Antibody Fv variants against the glycine cleavage system H protein

The target is the glycine cleavage system H protein: MTTMYTPDHEWINIEDHEAATVGITLHAQDALGDVVFVDLPEVGRSFKKGEVAGVVESVKAAADIYMPVSGEVVEVNEALRADPSLANSDPLGNGWFFKVHVADMAEFEQLMDGPAYDVLVKNG

The starting Fv: VH: QVQLVQSGAEVKKPGASVKVSCKGSGYNFNLSRIHWVRQAPGQRLEWIGEIRRLRDITKYNQKFKGRVTLTVDISASTAYMELSSLRSEDTAVYYCARVHFSLATGSLMVIWGQGTLVTVSS VL: DVVMTQSPLSLPVTPGEPASISCRSSQSLLDSNGNNDLNWYLQKPGQSPQLLIYGASKRASGVPDRFSGSGSGTDFTLKISRVEAEDVGVYYCMQDLEYPYTFGQGTKVEIK

Predicted structure:
Amino acid sequence: MTTMYTPDHEWINIEDHEAATVGITLHAQDALGDVVFVDLPEVGRSFKKGEVAGVVESVKAAADIYMPVSGEVVEVNEALRADPSLANSDPLGNGWFFKVHVADMAEFEQLMDGPAYDVLVKNG
Amino acid sequence: QVQLVQSGAEVKKPGASVKVSCKGSGYNFNLSRIHWVRQAPGQRLEWIGEIRRLRDITKYNQKFKGRVTLTVDISASTAYMELSSLRSEDTAVYYCARVHFSLATGSLMVIWGQGTLVTVSS
Amino acid sequence: DVVMTQSPLSLPVTPGEPASISCRSSQSLLDSNGNNDLNWYLQKPGQSPQLLIYGASKRASGVPDRFSGSGSGTDFTLKISRVEAEDVGVYYCMQDLEYPYTFGQGTKVEIK
């Protein structure tokens, strides 16, 4: 399992040969505050890297969730839709957002690894 | 880039209604959290209400007690504020504002419309 | 309604010098998460308001670091470390703890 990160504080990991899982980092949920609503993408829709794939709404504001890599959405987290606070309490686990079939593995490989992301967070 | 463009100035008589539009533009624009604020001449800013389209929630300042209605037309990327039973003290510049949290910067961004002058004169 | 009171209401400044604006609320602005629901806006002449500070001390996206906010509970301060000509306008504090959200009277900052 390889986890990569975006400058927008999304994480993406690949567990198998078929689908990658996408969520927001501990840093992102802390900065955003209490999540009260999520707008997840439709299963079957394809996105290019950098397109808005969803919206996370906190008490004070809404934030866009950008697609980390080009791909097709194959699953969304219905548990997160039903209990948005999972994005705060378990952002790296049960608070995942959606799964994608990655269209271009080069895009995944060009993302930040854990050490590079730690540098981004420390300097931010 | 995201912009909010409001409808033009209006002159109304007491007892009439006004509907101010607030059109969003830009890539991947959404109207999920829109606030309305007014400013009478020489006065402080005054919050009118907010609409949270994705949650179908609308909150109003009770000062306006049923005279204000906030709506969003998603297909037109336009939010509306309608104020009825106008009085002379409703003369003000009316603003829409979109509150957005940028995960990249970890900070809030608020985008304001340019304002719409509504004059109520007898 | 939560009453927001600013001082001073008028603040003539010399460019390059610091400026400080005070805001007091009629009740504590601490929310249940321990955050202060206090914001600062600037309205430049002829323009719409723009957010400077939220959560009492956090700078909004694109706001220069010469702007800083501090305070907790009922007493808050906005500081400009070195005033520039572009900083003139009316500064408002605003609470977003309780509906209706309310603004202070404004502090007009102008070059003397």

Every structure and every effect on binding described here comes from a computational prediction, and none has been measured.

The first mutant, heavy R55H/F101W (numbering runs sequentially along each chain), is predicted to compromise affinity severely. In the starting design, heavy Arg55 lies against target Val36, Phe37 and Glu57. Heavy Phe101, in CDR-H3, nestles against target Ala31, Leu32 and Ala63 and makes a main-chain hydrogen bond to target Ala62. The mutant cannot be placed reliably on the target. Histidine may be too short or tryptophan too bulky, but we cannot separate the two. The start remains the working design.

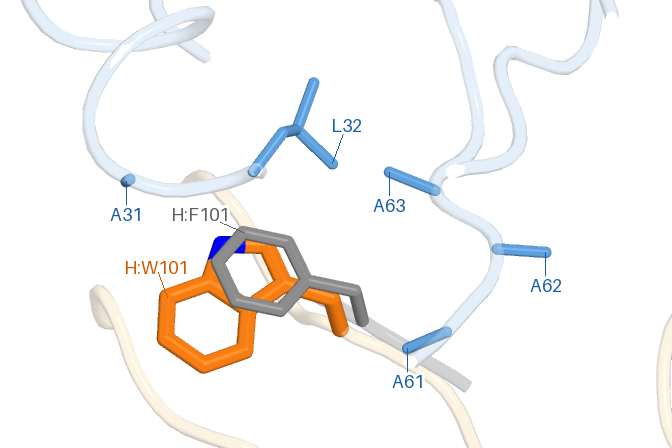
Heavy F101W near target Ala31, Leu32 and Ala61 to Ala63, with the old side chain gray, the new one orange and target residues blue. Dashes in these pictures mark polar contacts in a single prediction; the text follows the consensus of the predictions, so the two can differ.

Heavy N28S makes predicted binding essentially no different. The asparagine, in CDR-H1, rests on target Val52, whereas the shorter serine finds no lasting partner. That contact seems to be worth little, and the working design stays as it is.

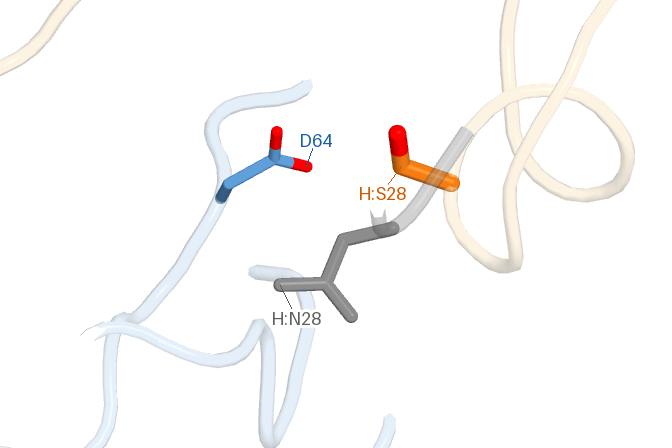
Heavy N28S with target Asp64, the old binder superimposed on the new pose.

In the heavy N28D variant, the modelled interaction is preserved. Aspartate also lets go of target Val52. Elsewhere, heavy Arg52 gains a salt bridge to target Glu57, while heavy Arg33 loses its hydrogen bond to the target Ser58 backbone and heavy Val99 leaves target Ala61. These shifts may offset one another, and the substitution is not kept.

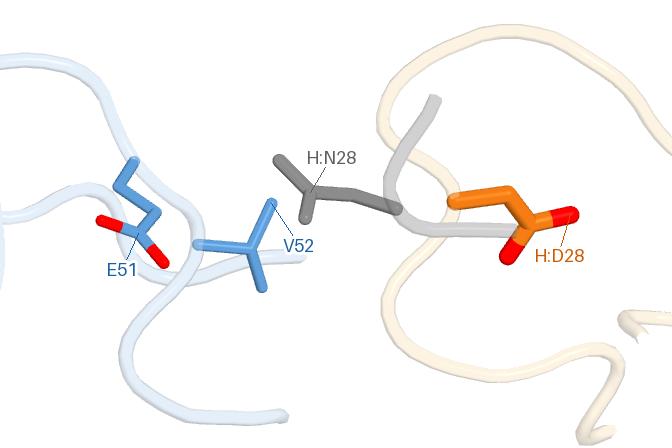
Heavy N28D with target Glu51 and Val52.

Predicted affinity after light N33T is about unchanged. The CDR-L1 asparagine hydrogen-bonds to target Asp34, which threonine only grazes. Heavy Arg33 and Val99 lose the same contacts as in the previous mutant, and light Asp96 stops packing against target Lys60. The interface appears to tolerate this loosening, but light Asn33 stays.

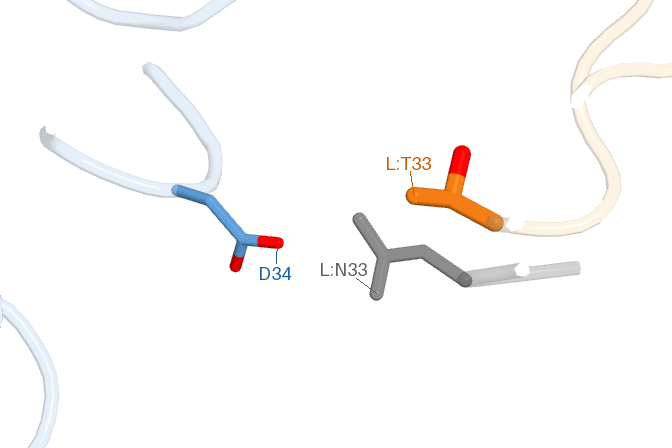
Light N33T beside target Asp34.

Pairing heavy A104L with light D37E is predicted to cut affinity sharply. Heavy Ala104 sits against target Asp8, and light Asp37 forms a salt bridge with target Lys60. No dependable arrangement emerges for the mutant, so its contacts cannot be read. Leucine might crowd the target loop, or the longer glutamate might misplace its charge, and either could account for the loss. Both are dropped.

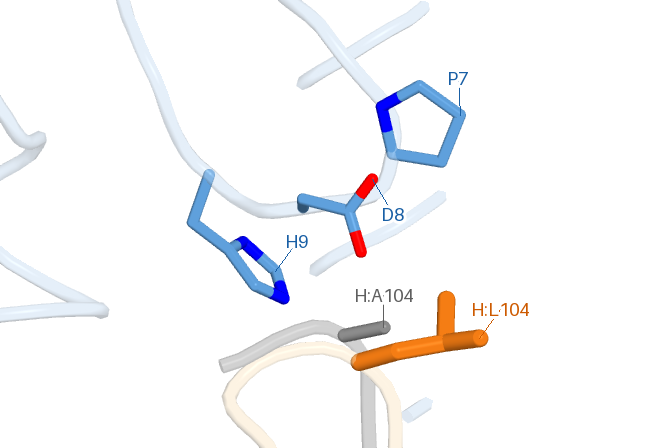
Heavy A104L with target Pro7, Asp8 and His9.

Heavy R33I makes predicted binding stronger. The CDR-H1 arginine forms a salt bridge with target Glu57, lies along target Glu57, Lys60 and Ala61, and hydrogen-bonds to the target backbone from Ser58 to Lys60. Isoleucine gives up the polar bonds and packs against target Glu57, Ala61 and Ala62. Heavy Arg52 and Arg55 now both pair with target Glu57, and heavy Arg52 also bonds to the target Val59 backbone, although heavy Phe101 slips off target Ala63. My reading is that a compact hydrophobe suits the alanines while the CDR-H2 arginines take over the polar work. This becomes the working design.

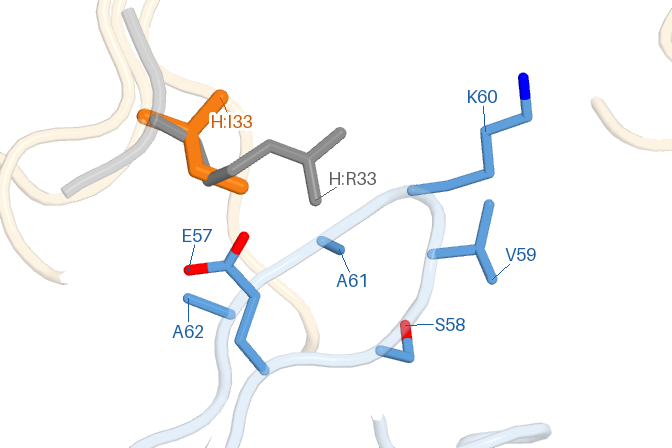
Heavy R33I along the target segment from Glu57 to Ala62.

In the heavy H100L variant, the computed interaction holds at about the same level. The histidine hydrogen-bonds to the target Ala62 backbone and leans on target Ala63 and Asp64, while leucine merely brushes target Ala61 and Ala62. The contacts do not explain why this costs so little. Histidine is retained.

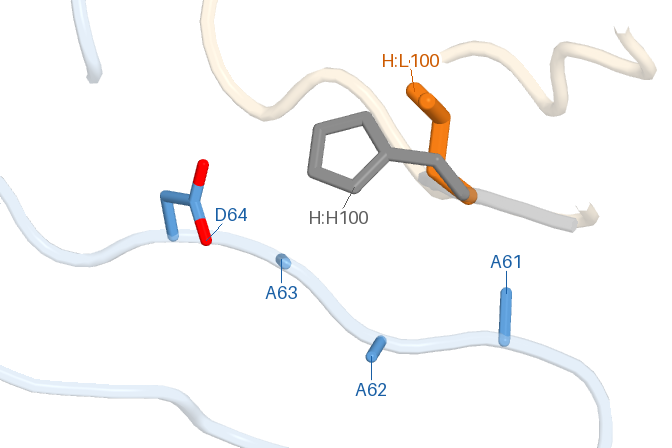
Heavy H100L with target Ala61 to Asp64.

Expected affinity after heavy V99S is much the same. Serine meets target Ala61 just as valine does, though heavy Ile33 loses touch with target Ala62. A small polar side chain apparently serves as well here as a small hydrophobic one, and valine stays.

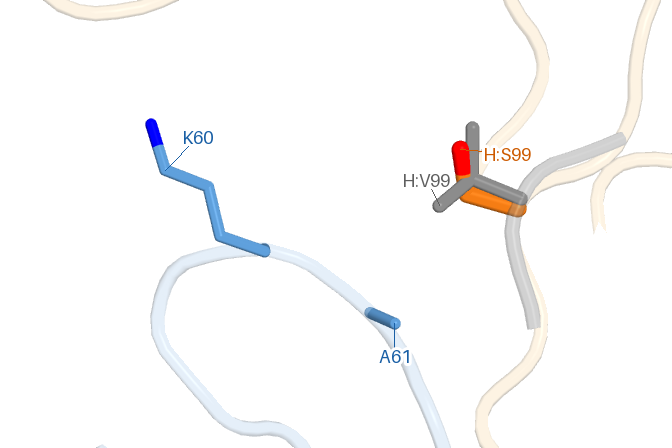
Heavy V99S near target Lys60 and Ala61.

The light L97Y substitution is predicted to spare affinity. Both leucine and tyrosine at this CDR-L3 position only skim target Lys60, so the ring seems to find no additional surface to cover. It is not carried forward.

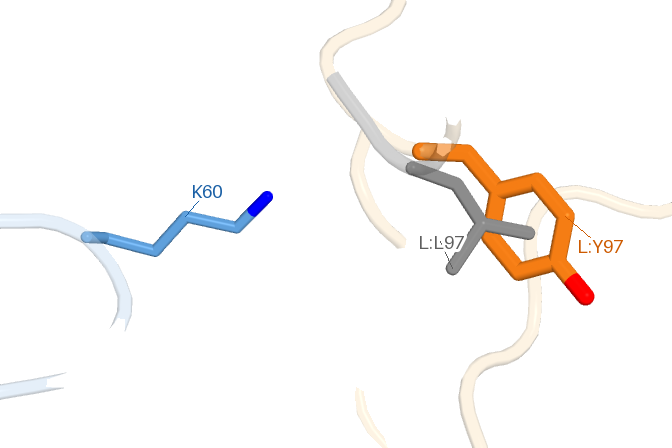
Light L97Y beside target Lys60.

Light Y101F makes no appreciable difference to modelled binding. The tyrosine has only a glancing contact with target Lys60, and phenylalanine makes no persistent contact with the target. The hydroxyl probably contributes little, and the working design is unchanged.

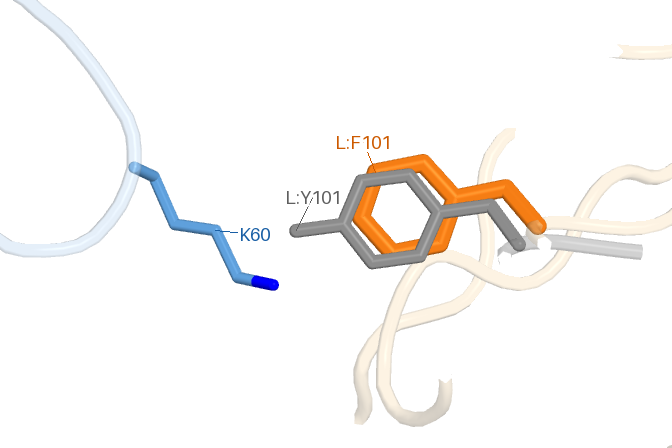
Light Y101F with target Lys60.

In the mutant combining heavy H100K and light L97Q, the predicted interaction is maintained. Lysine trades the histidine's contacts for a salt bridge to target Asp64 and a hydrogen bond to target Tyr66, while the glutamine stays at the fringe of target Lys60. Heavy Phe101 regains target Ala63, and heavy Leu103 loses target Ala28. A new salt bridge need not be a net gain, since both charges must shed water to form it. Neither substitution is kept.

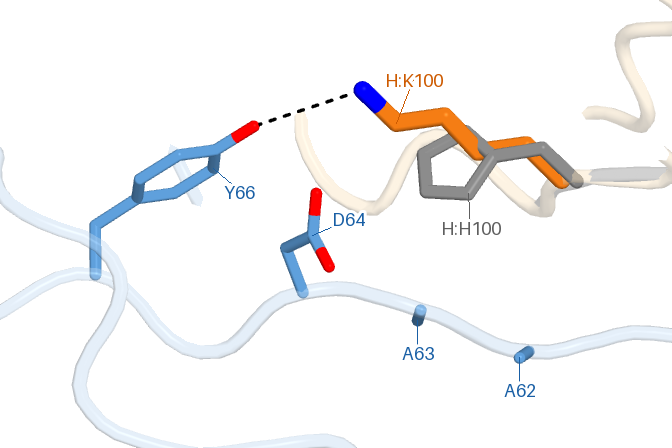
Heavy H100K with target Ala62, Ala63, Asp64 and Tyr66.

Predicted affinity after heavy S32Y is improved. The CDR-H1 serine hardly reaches target Ala62. Tyrosine spreads across target Val55, Ala62 and Asp64, all in strands, and hydrogen-bonds to the aspartate. The gain plausibly comes from a ring that covers nonpolar surface and carries a hydroxyl suited to the neighbouring carboxylate. Heavy Tyr32 joins heavy Ile33 in the working design.

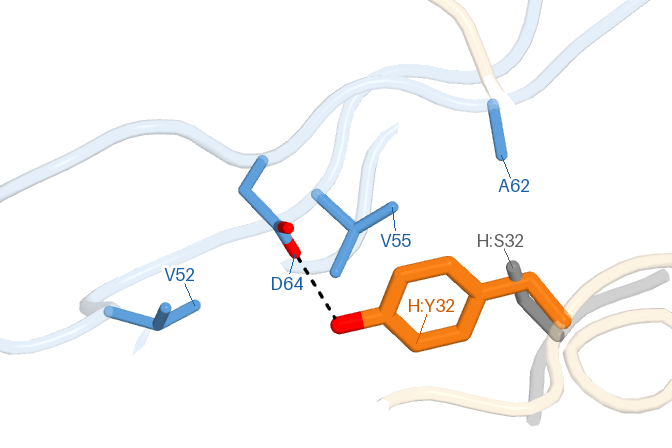
Heavy S32Y with target Val52, Val55, Ala62 and Asp64.

Heavy Y32A together with light Y101R is predicted to compromise affinity. Alanine forfeits the ring's packing and hydrogen bond, leaving a faint touch on target Ala62, and the arginine brings a positive charge close to target Lys60. Packing is also lost between light Asp96 and that lysine and between heavy Ala104 and target Asp8, though heavy Leu103 picks up target Leu32. Lost packing and charge repulsion are both reasonable suspects, and this mutant isolates neither. It is set aside.

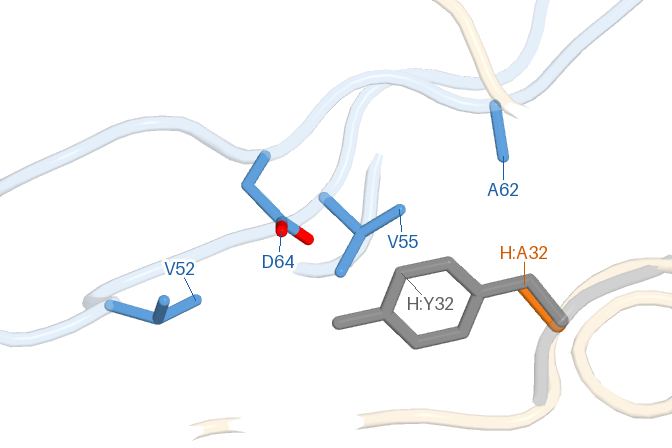
Heavy Y32A with target Val52, Val55, Ala62 and Asp64.

Heavy Y32N/G106L makes computed binding stronger. Asparagine keeps only marginal contact with target Val55, Ala62 and Asp64. In CDR-H3, where glycine scarcely meets target Ala31, leucine now lies against target His9 and the helical residues His27, Ala28 and Ala31. Heavy His100 gains packing on target Asp64, and heavy Leu103 shifts from target Ala28 to Asp8, which heavy Ala104 releases. The leucine may more than repay the loss of the ring, but neither substitution is tested alone, so the credit belongs to the pair. Both are carried forward.

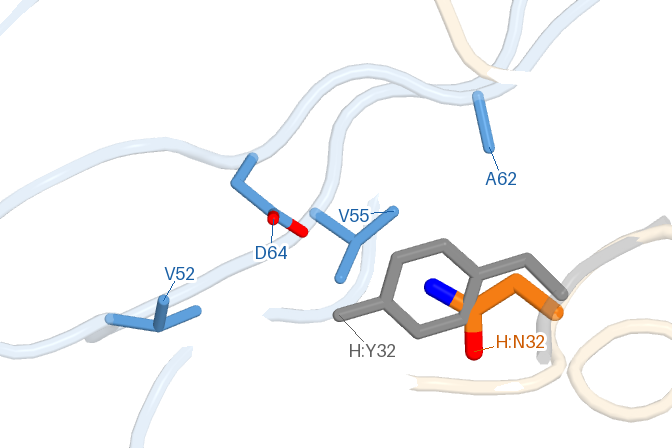
Heavy Y32N with target Val52, Val55, Ala62 and Asp64.

That mutant is the best of the series. It differs from the start by heavy S32N/R33I/G106L, is predicted to bind far better, and has a confidently modelled interface.

The final Fv: VH: QVQLVQSGAEVKKPGASVKVSCKGSGYNFNLNIIHWVRQAPGQRLEWIGEIRRLRDITKYNQKFKGRVTLTVDISASTAYMELSSLRSEDTAVYYCARVHFSLATLSLMVIWGQGTLVTVSS VL: DVVMTQSPLSLPVTPGEPASISCRSSQSLLDSNGNNDLNWYLQKPGQSPQLLIYGASKRASGVPDRFSGSGSGTDFTLKISRVEAEDVGVYYCMQDLEYPYTFGQGTKVEIK

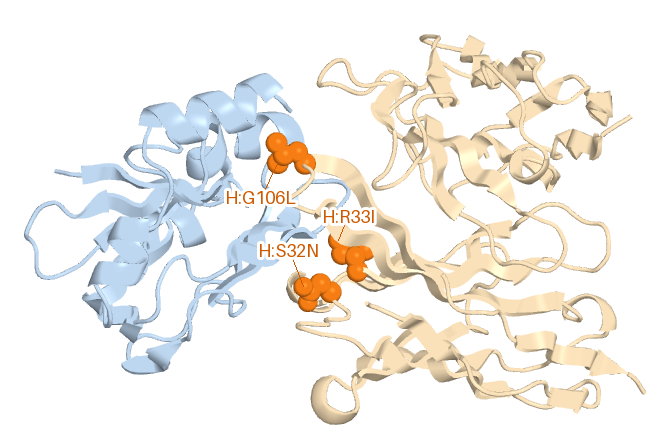
The whole final complex, with the target pale blue, the binder pale orange and the side chains that differ from the start as orange spheres.

The predictions favor a binder that covers this target's alanine-rich surfaces with hydrophobic side chains and answers the nearby charges. Heavy Ile33, Val99, Phe101 and Leu103 cover target Ala61 to Ala63, with isoleucine preferred to arginine at heavy 33. Heavy Phe101 and Leu106 reach the target helix, and heavy Leu54 lies on target Phe37, Asp39 and Val55. Among the polar contacts, heavy Arg52 and Arg55 pair with target Glu57, light Asp37 and Asp96 hold target Lys60, and heavy Asn30 bonds to target Asp64. At heavy 32, tyrosine is favored over serine, while asparagine is supported only in company with heavy Leu106.

Heavy 28, 99 and 100 and light 33 and 97 accept the alternatives tried without predicted gain, as light 101 accepts phenylalanine. The combinations to avoid are heavy R55H/F101W, heavy A104L with light D37E, and heavy Y32A with light Y101R. Although blame within each pair is unresolved, they suggest caution about enlarging side chains that already fit, stripping packing without replacing it, and disturbing the acidic surroundings of target Lys60.